Mutating a minibinder against a thioredoxin family protein

The target is a thioredoxin family protein from Actinomycetota.

Target sequence: MNIELFYFAGCPNWHLAKERLREALTVVGRLDLQVGLRPVETDEQARKLGFPGSPTIRINGRDPFPTADDVGSLSCRVYSTPEGLAGSPTLDQLVQALTQ

Starting binder sequence: GGTYTFSPAEALFYMSLPFAREFLKKLKEIGDPEEAFKEAFKEIAKEYPEYGLEEKMEKEFLKEVRKDPERYKELAEKVIEERERARQ

The predicted pose of the binder on its target:
């Protein structure tokens, strides 16, 4: 299982997502896995990646959180959660993504 | 569940209920939205060091707030209302 977190440093919410992702790995018993941190620094990099905003998580190369259209800009990402729009998926959403 | 793109300053409000609350508190105390934002940012950056909030971020966020201060007051109110409703 390959886990990557793509982030734009200008966005305030990627640290939260990183910590929640590490918590989710603990919950699923996979603390052995490393999270590959991938900075997205330029508009060109964002375009090539089809970047839907920071933070973006890929599990085995696939983003488990579908986005409508998008993408390819140096922007921040906000997630729909049961508690409303938030700067990161919830712990439960991440656990589901890791086990699906 | 979908995802949406926002500016960095907008993302701060969605990521931190404590920041949204502190901003409105400072706005009531100070009146000026830029100063309220600066004071709330300083408090939250100190209280929640795990957020990794830096002074250079504050300067970039203030450029956004300066363009449309009322938008960020409304955003804070919206975030608080959504989270309070979800707790019931």

Every structure and every change in binding described here comes from computation, not measurement.

How is binding expected to change with arginine in place of the binder's Tyr4, tyrosine in place of Phe6, threonine in place of Ala11 and aspartate in place of Phe61? It is likely much impaired relative to the start, and no reliable complex emerges. The original side chains rest on the target's Leu85, Val78, Cys76 and Pro12. Charged and polar groups may suit that greasy surface poorly, though no single mutation can be blamed.

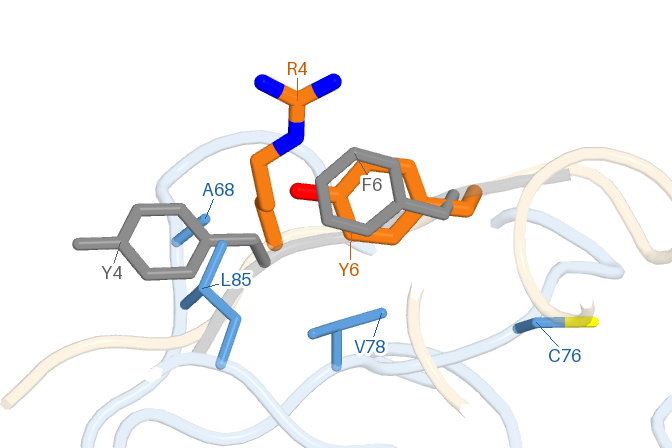
Arginine in place of Tyr4 and tyrosine in place of Phe6, with old side chains gray, new ones orange, and target residues including Val78 and Leu85 blue. In every panel, a dashed line is a polar contact in that particular model; the discussion ignores those that don't recur across predictions.

Is predicted binding up, down or flat with tryptophan in place of Gly2, leucine in place of Ser7, isoleucine in place of Ala11 and asparagine in place of Arg83? Far down, with no convincing bound structure. Gly2 had formed a backbone hydrogen bond with the target's Ser80, and Ala11 had sat against its Cys76, while the other two only grazed the target. Three small residues grow at once, so crowding is plausible.

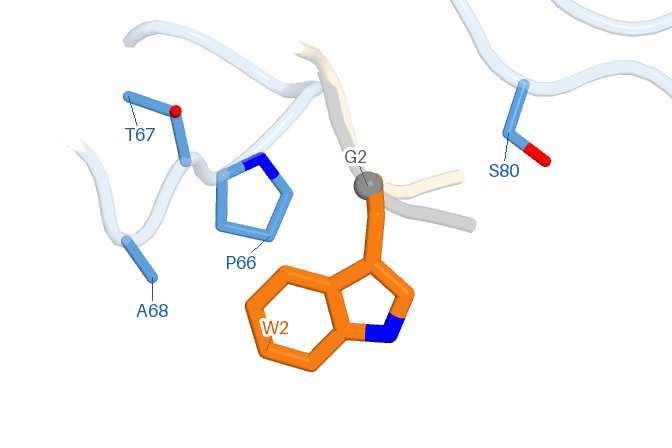
Tryptophan in place of Gly2, near the target's Pro66, Ala68 and Ser80.

Does isoleucine in place of Leu75 enhance predicted affinity? Yes, and this mutant becomes the best design so far. Neither side chain, in the binder's fifth helix, keeps contact with the target, so the effect is presumably indirect. The binder's Met15 gains contacts with the target's Val78, Ala86 and Gly87, while Ala11 and Leu12 leave the target's Pro12 and Tyr14 leaves its Val78.

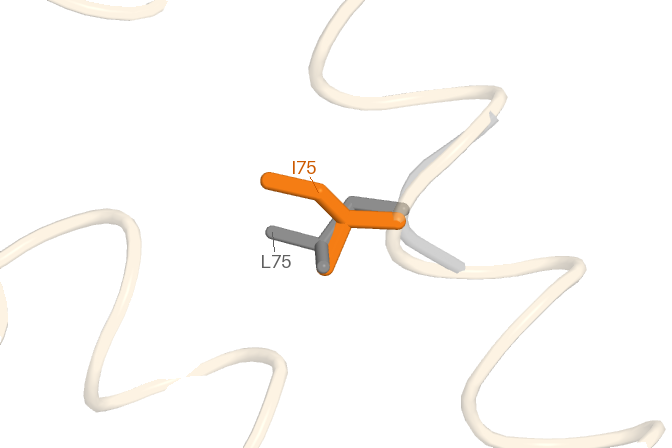
Isoleucine in place of Leu75, with the old binder laid onto the new pose and no target residue close enough to draw.

Would serine in place of Thr3 make this a better or worse binder? Neither, by prediction, so threonine stays. In the binder's first strand, serine keeps the hydrogen bonds to the target's Arg77 and Pro66 backbone, still lies against Arg77 and Tyr79, and adds a backbone-to-backbone bond with Pro66. Both residues carry a hydroxyl, and threonine's extra methyl seems dispensable.

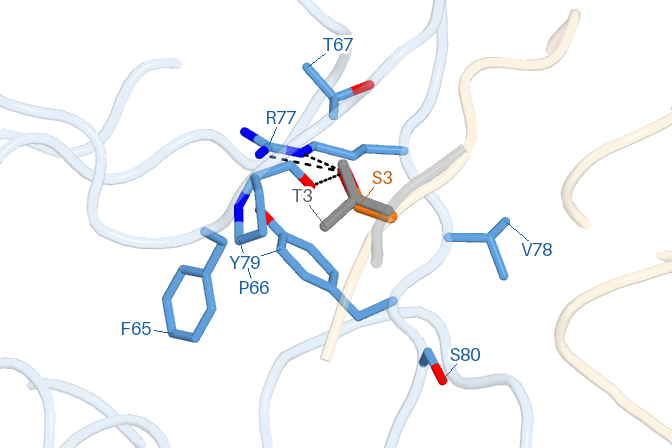
Serine in place of Thr3, beside the target's Pro66, Arg77 and Tyr79.

Is valine in place of Ala11 positive, negative or null for affinity? The prediction is strongly negative, and the binder can no longer be placed with confidence. Alanine, in the first helix, sets its lone methyl against the target's Cys76. Branched valine probably needs more room than this spot offers, and it is also less comfortable in a helix.

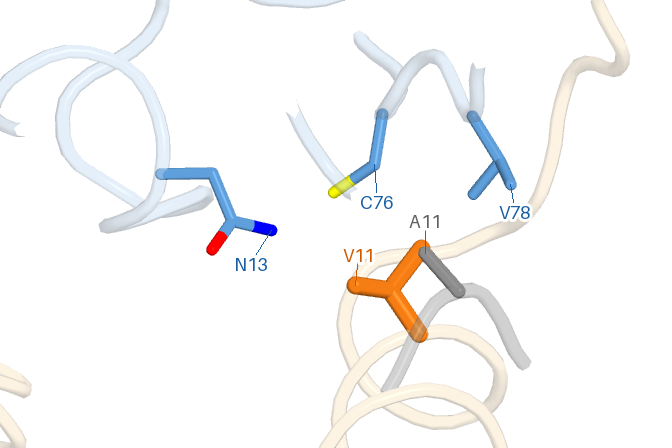
Valine in place of Ala11, with the target's Asn13, Cys76 and Val78.

What should we expect from tryptophan in place of Tyr4? Predicted binding is comparable to the best design so far, and tyrosine stays. Tryptophan preserves the backbone hydrogen bond with the target's Val78 and the contact with Leu85, and also reaches Ser80. This strand position appears to accept either aromatic ring, with no reward for the larger one.

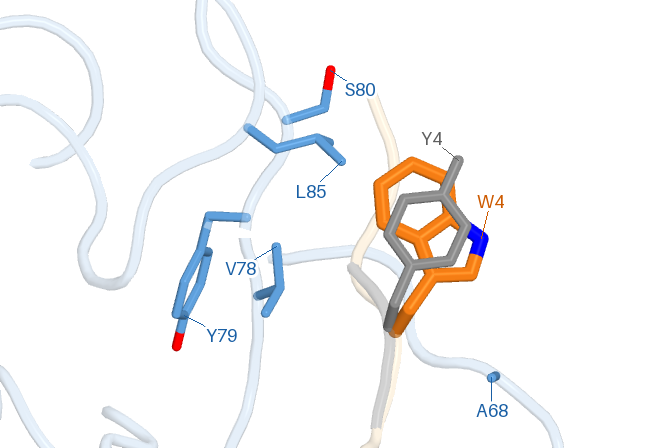
Tryptophan in place of Tyr4, with the target's Val78, Ser80 and Leu85.

Does binding go up, go down or stay flat with proline in place of Met15? Computed binding goes sharply down, leaving no trustworthy complex. Methionine had stretched from the first helix across the target's Pro12, Asn13, Val78, Ala86 and Gly87. Proline lacks both that reach and the backbone NH a helix relies on, and either loss could matter.

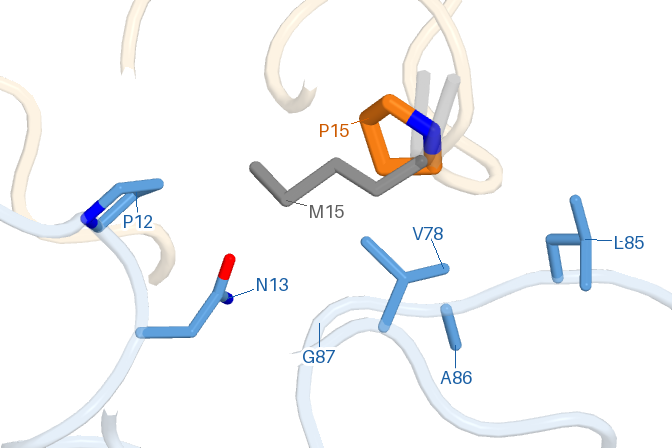
Proline in place of Met15, laid onto the earlier pose near the target's Pro12, Asn13 and Val78.

Is affinity enhanced by valine in place of Leu53? No, it is predicted to be greatly diminished. Either loop residue only brushes the target's Pro12, so local contacts do not explain the drop. Elsewhere, the binder's Thr5 loses its hydrogen bond to the target's Pro52, and Met15 slips off the target's Val78 and Ala86. These losses may outweigh new contacts made by the binder's Pro8, Leu12 and Tyr14.

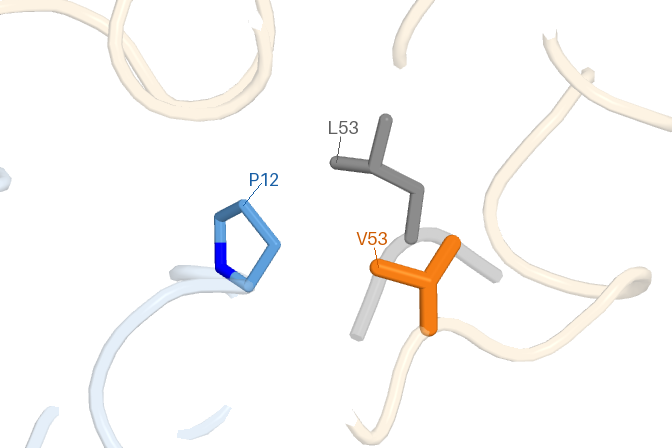
Valine in place of Leu53, near the target's Pro12.

Would binding be better or worse with proline in place of Gly2, serine in place of Thr3, glutamate in place of Lys25 and valine in place of Ile30? Better, in the prediction, and all four are carried forward. Pro2 keeps the backbone pairing with the target's Ser80 and settles against its Thr67 and Ala68, while Ser3 adds backbone bonds with the target's Pro66 and Ala68. Positions 25 and 30, in the second helix, make no lasting target contact. Proline may stiffen the binder's tip, but only serine has been tried alone, and it made little difference.

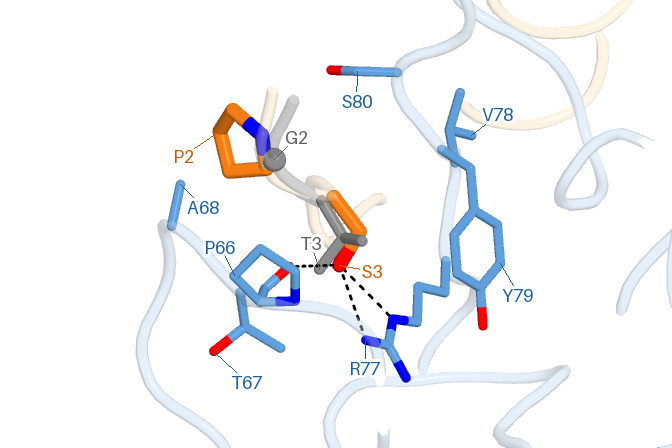
Serine in place of Thr3 and proline in place of Gly2, with the target's Pro66, Ala68, Arg77 and Ser80.

How do threonine in place of Gly1, threonine in place of Pro2, tryptophan in place of Tyr4 and valine in place of Phe6 rate for affinity? Strongly negative, by prediction. Backbone pairing with the target's Cys76, Val78 and Ser80 survives, and Thr1 gains a hydrogen bond to its Gln93. However, positions 2 and 4 lose the target's Ala68, and the binder's Thr5 loses its bond to the target's Pro52. An intact strand pairing is apparently not enough.

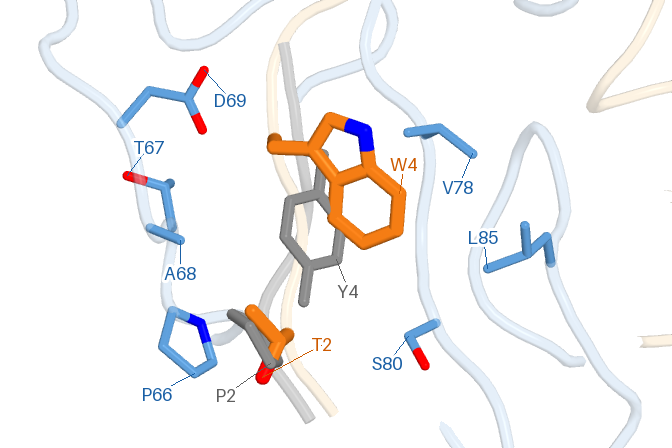
Tryptophan in place of Tyr4 and threonine in place of Pro2, with the target's Ala68, Val78, Ser80 and Leu85.

What is the expected result of tyrosine in place of Met15? Binding is likely much impaired, with no dependable bound arrangement. In the best design so far, methionine fits against the target's Pro12, Asn13 and Gly87. A broad, rigid ring probably cannot follow the contour that a slim, flexible chain can.

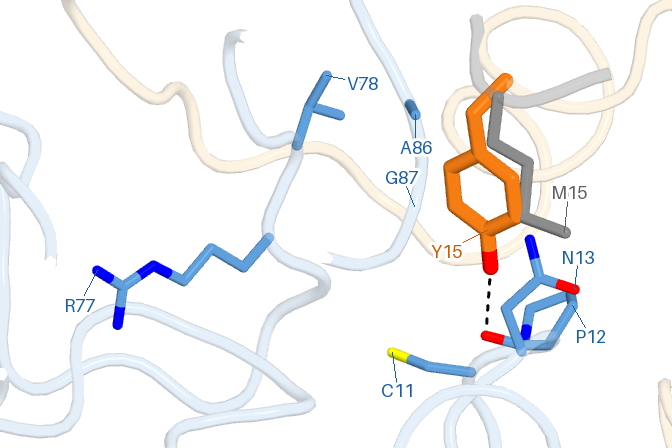
Tyrosine in place of Met15, with the target's Pro12, Asn13, Val78 and Gly87.

Up, down or flat: where does binding go with methionine in place of Phe61? Predicted binding goes up, making this the best design so far. Phenylalanine, in the fourth helix, had pressed on the target's Pro12, whereas methionine only skims Pro12 and Gly10. The binder's Ala11, Leu12 and Leu53 also ease off Pro12. Meanwhile, Met15 regains the target's Val78, Glu50 meets its Leu16, and Tyr51 forms a backbone bond with its Asn13. Less bulk here may let the binder seat better.

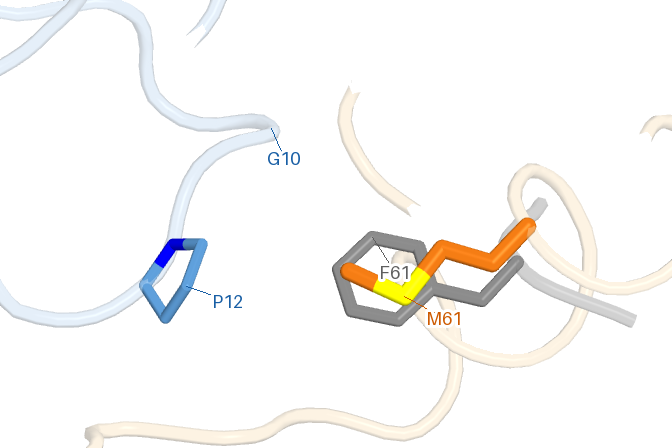
Methionine in place of Phe61, near the target's Gly10 and Pro12.

Does a mutant with serine in place of Phe6, leucine in place of Pro8, isoleucine in place of Tyr14 and tyrosine in place of Met15 show enhanced affinity? No, modelled affinity is greatly diminished, and the binder's position becomes uncertain. The original residues cover the target's Cys76, Val78, Leu85 and Pro12. Tyr15 was already damaging alone in an earlier design, so this says little about the other three.

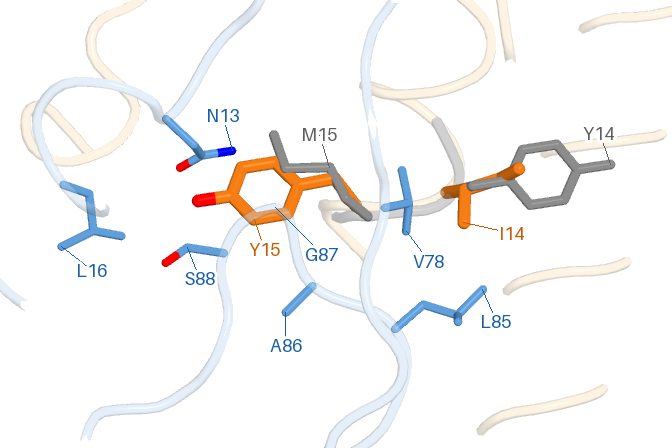
Tyrosine in place of Met15 and isoleucine in place of Tyr14, laid onto the earlier pose by the target's Asn13, Val78 and Leu85.

Would alanine in place of Ser7 tighten or loosen the binder's hold on the target? It is predicted to do neither, and serine stays. This loop residue only grazes the target's Cys76, and alanine makes no persistent contact, so the hydroxyl seems to contribute little. The binder's Tyr14 and Leu53 pick up the target's Val78 and Pro12, respectively, without evident benefit.

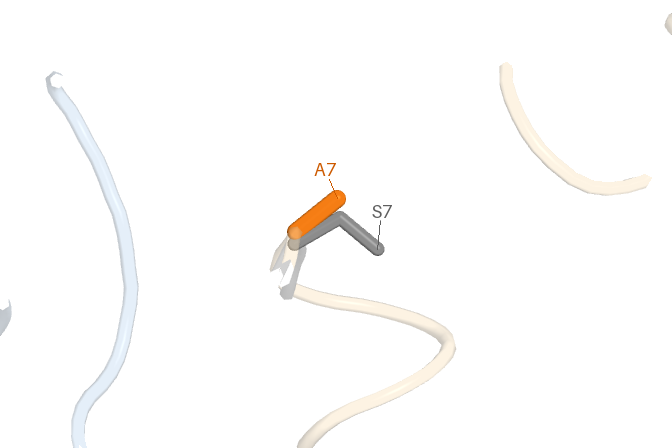
Alanine in place of Ser7, with no target residue close enough to draw.

Are alanine in place of Gly1, glutamate in place of Ser3, arginine in place of Pro8 and serine in place of Ala11 together positive, negative or null? Heavily negative for predicted affinity, with no credible complex. Gly1 hardly meets the target, but Ser3 hydrogen-bonds to its Pro66, Ala68 and Arg77, and Pro8 and Ala11 both touch its Cys76. Long charged chains may fit these sites badly, though the four effects cannot be separated.

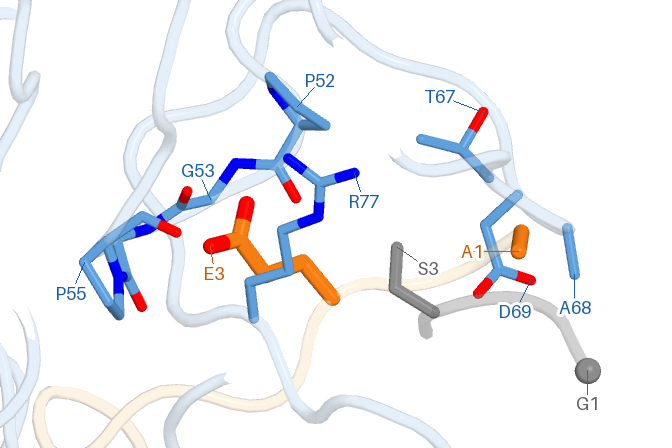
Glutamate in place of Ser3 and alanine in place of Gly1, laid onto the earlier pose near the target's Ala68, Asp69 and Arg77.

How is leucine in place of Ser3 expected to compare with the best design so far? Binding is likely severely impaired, and no clear binding mode remains. Serine sits against the target's Arg77 and Tyr79, bonding to Arg77 and the nearby loop backbone. Leucine is larger and has no hydroxyl. Since threonine also works here, the site seems to need a small hydrogen-bonding side chain.

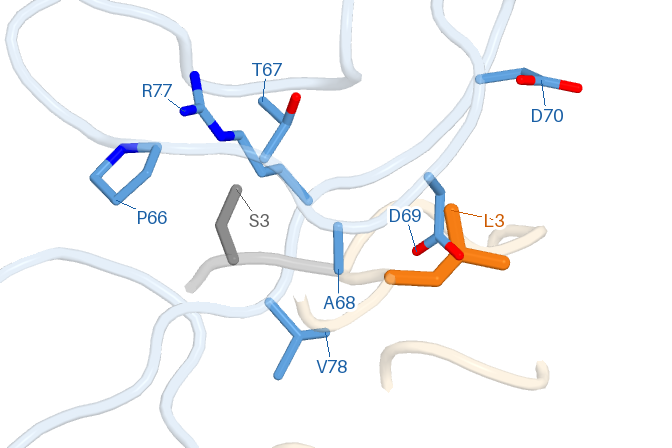
Leucine in place of Ser3, laid onto the earlier pose by the target's Pro66, Ala68 and Arg77.

Is binding up, down or flat with arginine in place of Tyr14? Flat, as computed, so tyrosine is retained. Its ring leans from the first helix onto the target's Leu85, which arginine only just reaches. That contact appears to matter little, perhaps because the binder's Tyr4 also covers Leu85.

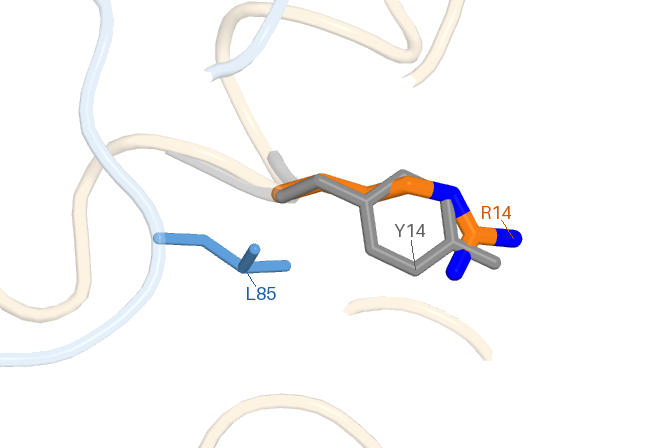
Arginine in place of Tyr14, beside the target's Leu85.

Does affinity improve with isoleucine in place of Pro2, histidine in place of Ser3, isoleucine in place of Phe6 and glutamine in place of Tyr14? No, predicted affinity falls steeply, and no reliable bound structure is found. Positions 2, 3 and 6 had hydrogen-bonded to the target's Ser80, Arg77 and Cys76, and Tyr14 had touched its Leu85. Histidine may be too large for position 3, but this mutant does not isolate it.

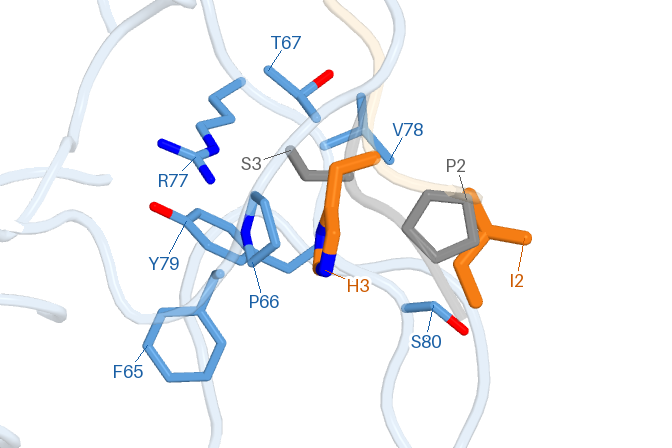
Histidine in place of Ser3 and isoleucine in place of Pro2, with the target's Pro66, Arg77, Tyr79 and Ser80.

Would tyrosine in place of Thr5 give a stronger or a weaker binder? Far weaker, by prediction, with no well-defined complex. From the first strand, threonine hydrogen-bonds to the backbone of the target's Pro52 and lies against Asp69, which it also bonds through its own backbone. Tyrosine has a hydroxyl too, but at the far end of a ring that probably cannot fit.

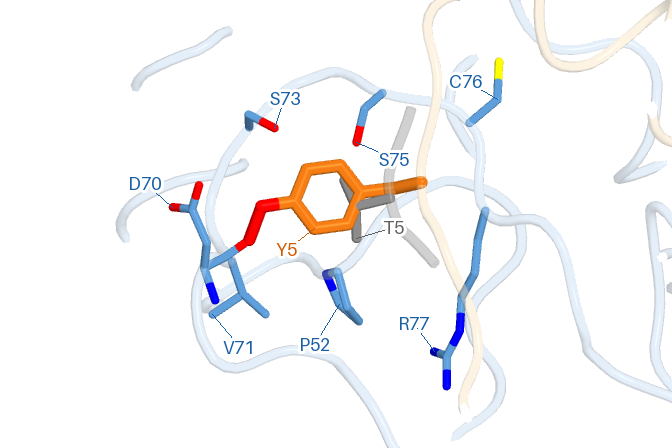
Tyrosine in place of Thr5, near the target's Pro52, Ser75 and Arg77.

The best design overall carries proline in place of Gly2, serine in place of Thr3, glutamate in place of Lys25, valine in place of Ile30, methionine in place of Phe61 and isoleucine in place of Leu75. It is predicted to bind far better than the start, with a confidently modelled interface.

Final binder sequence: GPSYTFSPAEALFYMSLPFAREFLEKLKEVGDPEEAFKEAFKEIAKEYPEYGLEEKMEKEMLKEVRKDPERYKEIAEKVIEERERARQ

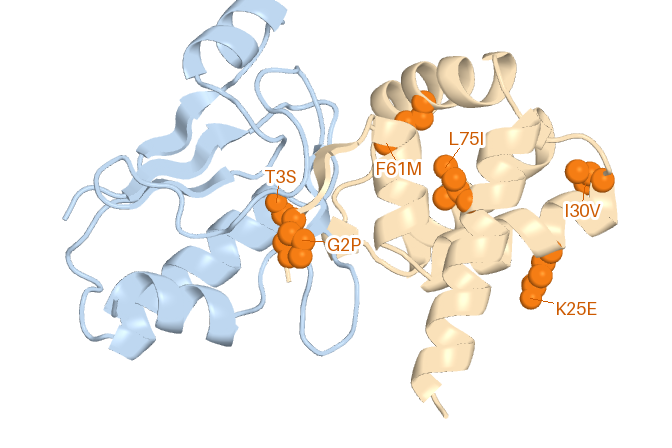
The whole final complex, with the target pale blue, the binder pale orange and side chains that differ from the start as orange spheres.

The predictions favor a binder whose residues 2, 4 and 6 pair backbone to backbone with the target's Ser80, Val78 and Cys76. Along that stretch, they favor serine or threonine at position 3, compact threonine at 5 and an aromatic ring at 4. Pro2 and Phe6 are worth keeping, although those positions were only changed alongside others. In the first helix, the predictions favor tiny Ala11 against the target's Cys76 and flexible Met15 spanning its Pro12, Asn13 and Val78, while positions 7 and 14 seem more forgiving.

Away from the center of the interface, the predictions prefer methionine to phenylalanine at 61, isoleucine to leucine at 75 and leucine to valine at 53, so even residues with little target contact deserve care. They argue against extra bulk at positions 3, 5 and 11, and against proline or tyrosine at 15.